A leucine in a helix near the target's C terminus lay where two helices of the binder met the surface, within reach of both. The target was a DUF4263 domain-containing protein from Gammaproteobacteria, and the binder was a three-helix minibinder of 85 residues. All structures and binding effects described here came from computation, not experiment.

Target sequence: MAIDDFKHILMFQSHETENVFHELIEKHPILLDVYGHCESKPKLRYPQGELSPIGKSYLEPDFIVSYSDQSYKLVELERASKNVVTRQGQPRAEVGQAIFQTAEWVHYIREHYGLIRSRYPGIHTKYKTSVIMSRSTQASFRGVTDMNRYKELVIQQFSIDEILTYDDLFDRACTAYTILTGLSPHRI

Starting design, the first running best: MTKEEREAAALAEVDRQFDEGRAAFAERHSKKGLSDDDARRASRNLIRSQQLLRSEIISAFADGNDHAVDIILKIAKQAKEFVSS

## Mutant 1

A42Y, S49I and I71L altered binder helices 2 and 3. Ala42 had touched target Thr181 and Leu183, Ser49 had grazed Ile179 and Leu180, and Ile71 had rested on His37, Ser66, Tyr67 and Ser68. The result was a large predicted loss. Leu71 kept the same partners, but Tyr42 lost Leu183 and a backbone hydrogen bond to Thr181, suggesting that its ring was too bulky.

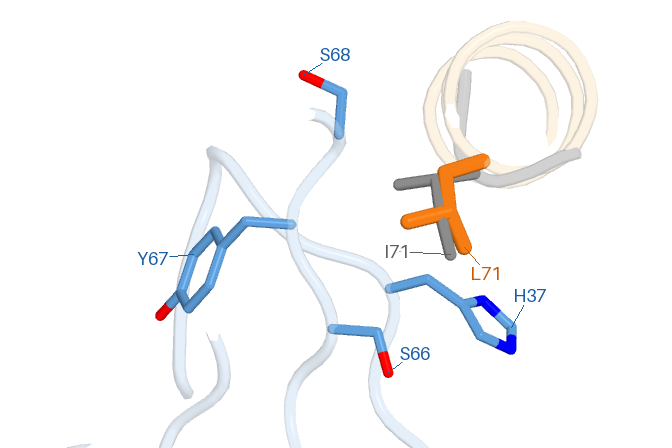
Binder replacement I71L beside target His37, Ser66, Tyr67 and Ser68, with the old side chain gray, the new one orange and the target's residues blue. Each close-up shows one of several predicted models, with close polar atoms joined by dashes; only those that persist from model to model count as bonds in the text.

## Mutant 2

F25L and A79P replaced binder residues lying against target Thr181 and Leu180, respectively. The predicted loss was large, and no reliable bound arrangement emerged. Proline probably disrupted helix 3, although the smaller side chain at 25 may have contributed.

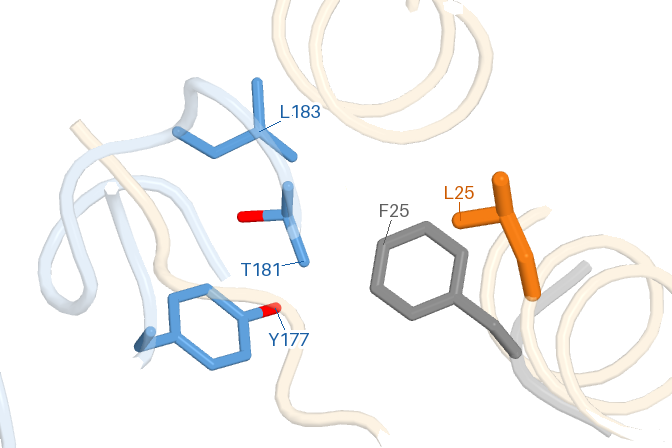
F25L, overlaid on the earlier design's pose, near target Tyr177, Thr181 and Leu183.

## Mutant 3

D38Q replaced the binder's salt-bridge partner for target Arg187, and I75F an isoleucine against Tyr35 and Gly36. Together they gave a predicted loss. Gln38 still touched Leu183, while Phe75 met Ile30, Valine34's side of the surface and Tyr35. The vanished salt bridge was a plausible cause.

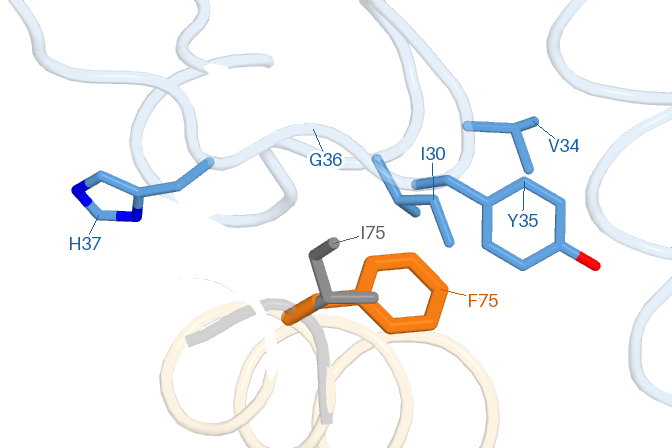
I75F among target Ile30, Val34, Tyr35, Gly36 and His37.

## Mutant 4

R41N, H67N and A79F came together. Binder Arg41 had touched target Gly182 and Leu183, and Ala79 had touched Leu180; His67 had hydrogen-bonded to the Tyr67 backbone and contacted Ser68, Gln70 and Pro121. A large predicted loss followed. Phe79 reached more hydrophobic surface and Asn41 bonded to the Gly182 backbone, but Asn67 only brushed Pro121. Losing the histidine's network may have outweighed those additions.

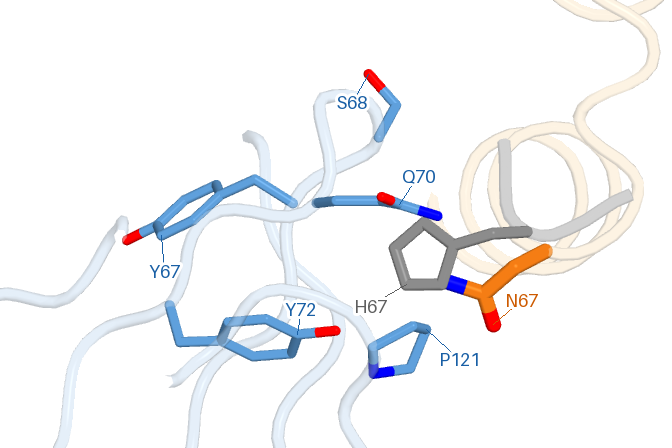
H67N near target Tyr67, Ser68, Gln70, Tyr72 and Pro121.

## Mutant 5

D38N neutralized the binder aspartate paired with target Arg187, while S85V replaced a serine hydrogen-bonded to the Ala2 backbone. This mutant showed a predicted loss. Both interactions disappeared, and Val85 leaned on target His28 instead. Two amides at 38 had now accompanied losses, implicating the charge, though neither was tested alone.

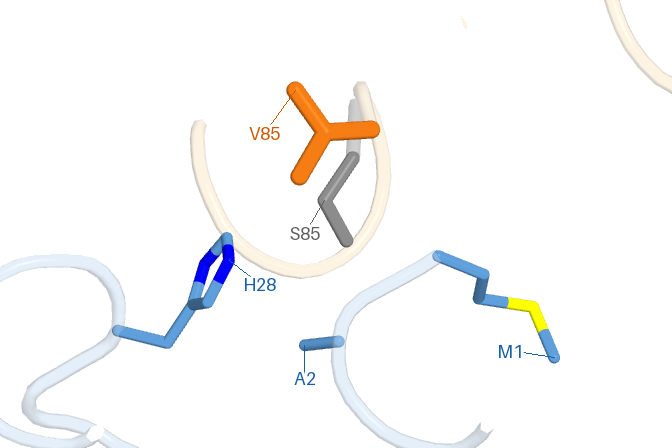
S85V beside target Met1, Ala2 and His28.

## Mutant 6

H67Y and F82Y introduced tyrosines at the binder histidine beside target Tyr67 and at the phenylalanine enclosed by Ala2, Ile3, Ile30, Leu31, Ala176, Tyr177 and Leu180. The pair brought a large predicted loss. Binder Tyr67 traded the backbone hydrogen bond for one to target Tyr72. Tyr82 bonded to the target's Ala173 backbone but lost Leu31 and Ala176, perhaps because a hydroxyl fitted this hydrophobic pocket poorly.

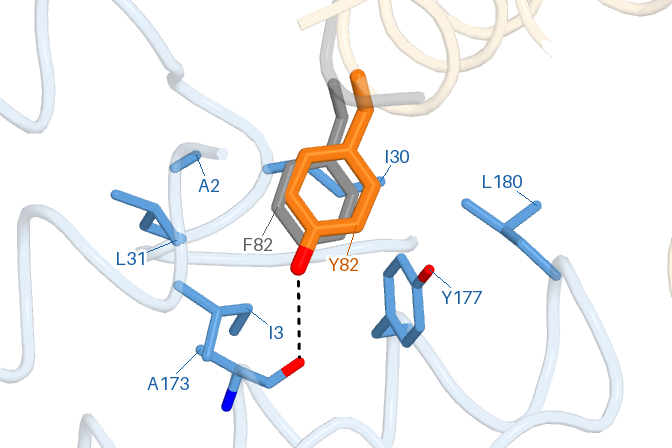
F82Y with target Ala2, Ile3, Ile30, Leu31, Ala173, Tyr177 and Leu180.

## Mutant 7

E4A, I75R and A79I were combined. Binder Glu4 had no stable target contact, Ile75 lay on Tyr35 and Gly36, and Ala79 on Leu180. A predicted gain made this the running best, with all three carried forward. Arg75 kept its packing and added a hydrogen bond to the Tyr35 backbone, while Ile79 offered Leu180 more hydrophobic surface. Either could have helped, as arginine suits exposed carbonyls and isoleucine suits leucine.

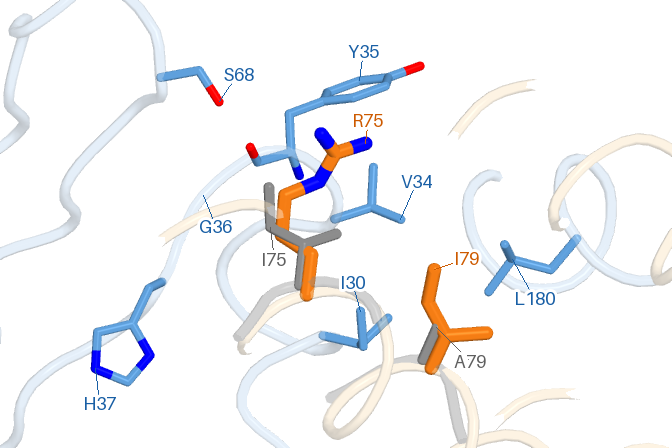
I75R and A79I near target Ile30, Val34, Tyr35, Gly36 and Leu180.

## Mutant 8

Q78A and E81K fell in binder helix 3. Gln78 had touched target Pro29 and Ile30 and hydrogen-bonded to His37 and the Gly36 and Cys38 backbones; Glu81 had skimmed Lys27 and His28. There was a predicted gain, and both entered the running best. Ala78 retained only Ile30, but Lys81 packed against Lys27 and His28 and bonded to the Lys27 backbone. Binder Arg75 also reached the Val34 backbone. The new bonds may have more than compensated for the glutamine's.

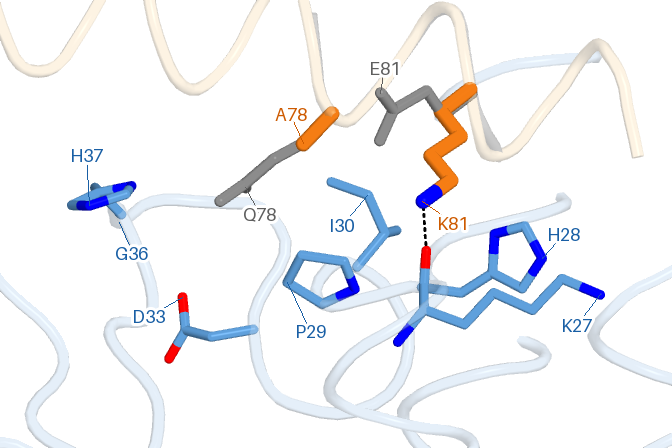
Q78A and E81K beside target Lys27, His28, Pro29, Ile30, Gly36 and His37.

## Mutant 9

K32R and R48K exchanged basic binder residues without lasting target contacts, and I71V shortened the side chain on His37, Ser66 and Tyr67. Predicted binding hardly moved, and the running best stood. Arg32 grazed target Met1 and Val71 lost His37, apparently a minor contact.

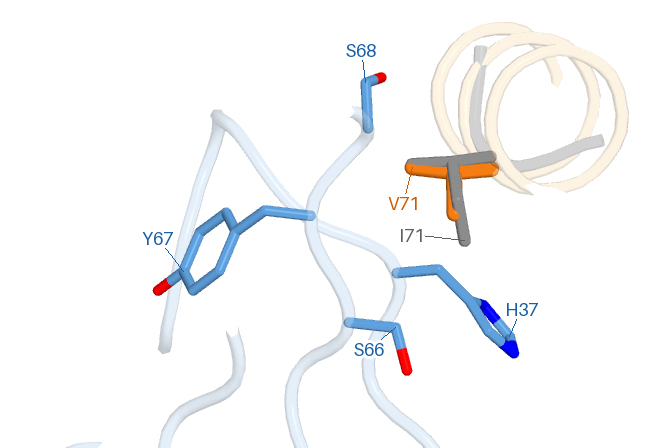
I71V beside target His37, Ser66, Tyr67 and Ser68.

## Mutant 10

H29L replaced a binder histidine at the fringe of target Tyr177, and I71V again trimmed the residue on His37, Ser66 and Tyr67. No clear predicted gain or loss resulted, so neither was kept. Val71 held all three partners. Leu29 reached target Leu183 as binder Leu34 left it, possibly an even exchange.

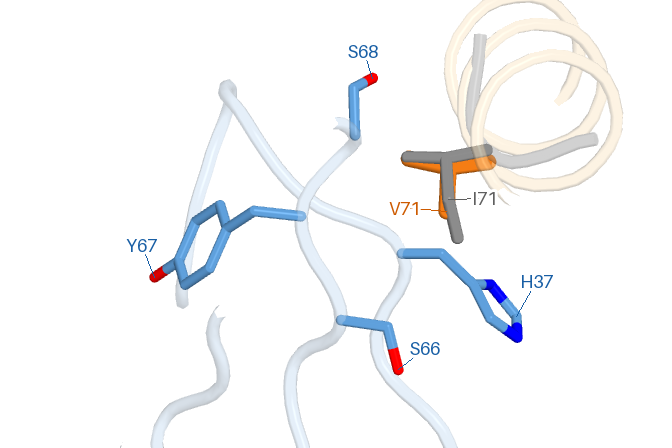
I71V with target His37, Ser66, Tyr67 and Ser68.

## Mutant 11

A78I, I79V and S85N altered binder residues touching target Ile30, Leu180 and the Met1–Ala2 backbone, respectively. They produced a large predicted loss. Ile78 and Val79 kept their partners, but Asn85 lost the Ala2 hydrogen bond and binder Arg75 lost its bond to Val34. Branching at 78 may have crowded the interface, though the contacts did not single out a cause.

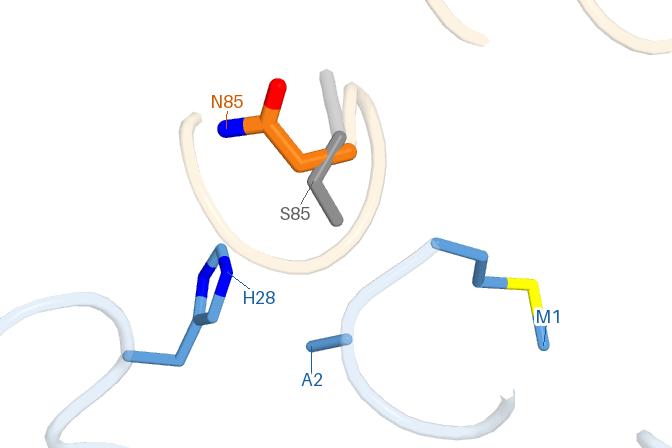
S85N near target Met1, Ala2 and His28.

## Mutant 12

N65L, K74V and F82I replaced binder residues that had brushed target Ser68, rested on His37 and filled the hydrophobic pocket, respectively. The predicted loss was large, with no dependable model of the complex. Isoleucine probably could not fill the phenylalanine's space, although the other replacements may have shared the cost.

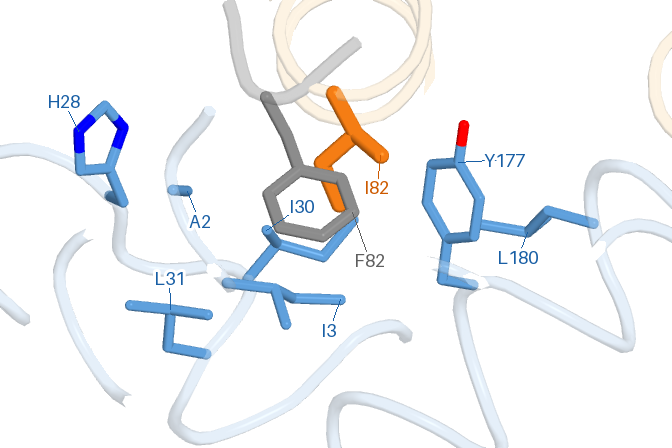
F82I amid target Ala2, Ile3, His28, Ile30, Leu31, Tyr177 and Leu180.

## Mutant 13

K32R and D70F changed two binder residues lacking persistent target contacts. Predicted binding was essentially unchanged, and neither was retained. Phe70 reached target His37 and Arg32 skimmed Met1, but these contacts were probably too peripheral to matter.

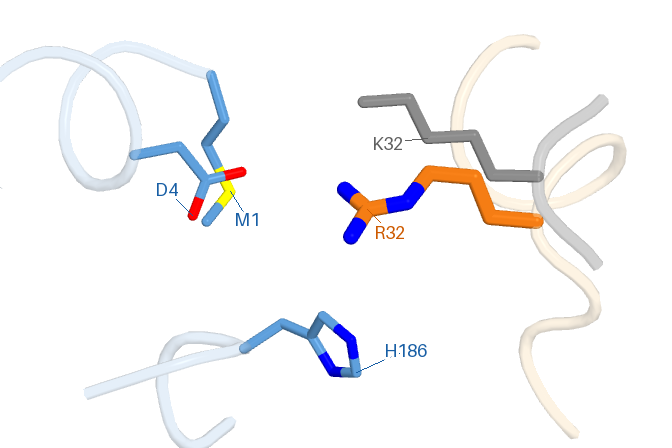
K32R near target Met1, Asp4 and His186.

## Mutant 14

I71V and K74Q altered two binder residues on target His37, the first also touching Ser66 and Tyr67. The prediction stayed about level, leaving the running best in place. Both kept their contacts, suggesting that neither the extra methyl group at 71 nor the charge at 74 was needed.

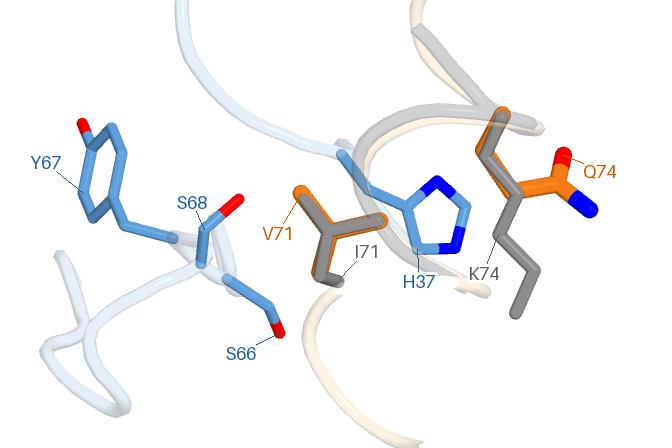
I71V and K74Q beside target His37, Ser66, Tyr67 and Ser68.

## Mutant 15

H29L, S49N and K74Q replaced binder residues grazing target Tyr177, skirting Ile179 and Leu180, and resting on His37, respectively. With no appreciable predicted change, none was adopted. Asn49 hydrogen-bonded to the Ile179 and Leu180 backbones, and Leu29 met Leu183. These additions may have been offset as binder Leu34, Leu46 and Arg75 lost contacts.

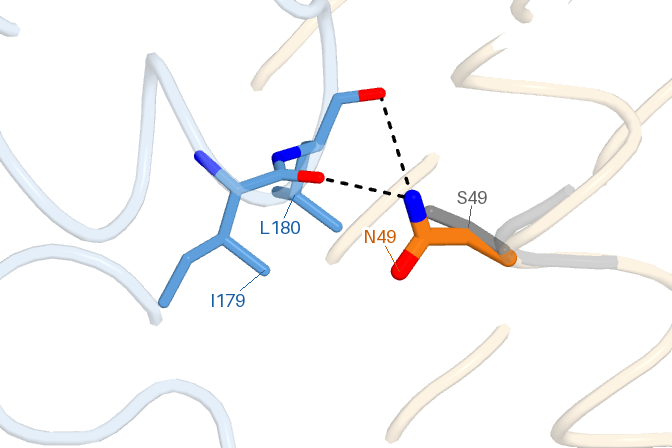
S49N beside target Ile179 and Leu180.

## Mutant 16

A68L enlarged a binder residue on target Ser68, and R75Y replaced the arginine bonded to the Val34 and Tyr35 backbones. The outcome was a large predicted loss. Tyr75 reached Ile30 but kept only the Val34 hydrogen bond. Binder His67 lost its hold on target Tyr67, Ser68 and Gln70, perhaps displaced by the neighboring leucine.

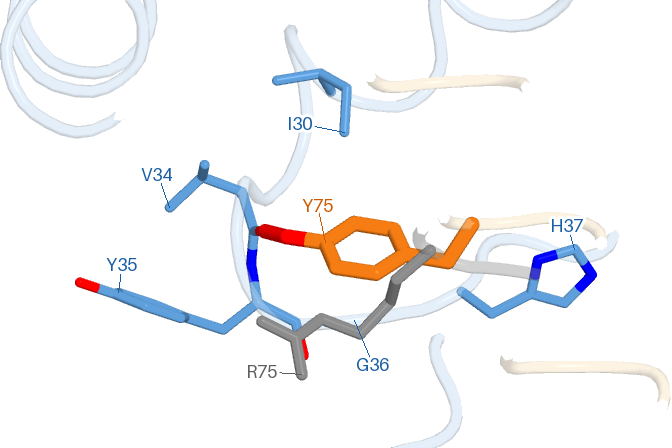
R75Y among target Ile30, Val34, Tyr35, Gly36 and His37.

## The resulting design

Mutant 8 was the overall best, carrying E4A, I75R, Q78A, A79I and E81K. It had a confidently modelled interface and a large predicted gain over the start.

Final design: MTKAEREAAALAEVDRQFDEGRAAFAERHSKKGLSDDDARRASRNLIRSQQLLRSEIISAFADGNDHAVDIILKRAKAIKKFVSS

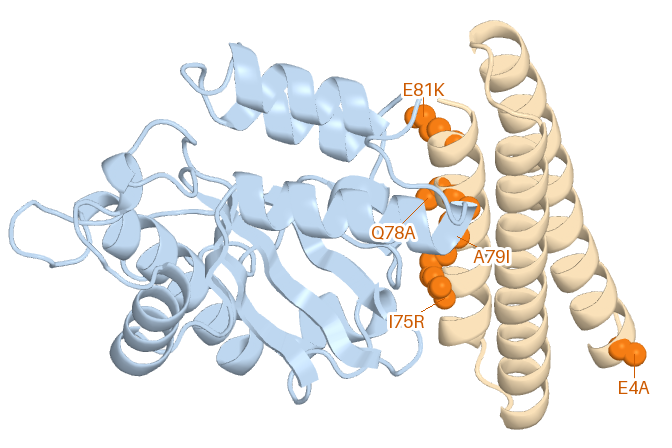
The final complex, with the target pale blue, the binder pale orange and side chains differing from the start as orange spheres.

## Preferences of the target

Because replacements were always tested in groups, individual preferences remained inferences. The predictions favored a hydrophobic core on binder helix 3: phenylalanine at 82 in the pocket around target Ile3, Ile30, Leu31, Tyr177 and Leu180, isoleucine at 79 against Leu180, and a small residue at 78 over Ile30.

Around that core, they favored side chains able to bond to the target's backbone: binder Arg75 to Val34 and Tyr35, Lys81 to Lys27, His67 to Tyr67, and Ser85 to Ala2. On helix 2, they favored aspartate at 38 opposite target Arg187. Binder position 71 tolerated isoleucine or valine, and 74 lysine or glutamine.

The predictions argued against bulk at binder positions 42 and 68, aromatic rings at 75 and 79, proline within helix 3, a neutral amide at 38, and the tested substitutes for His67 or Phe82.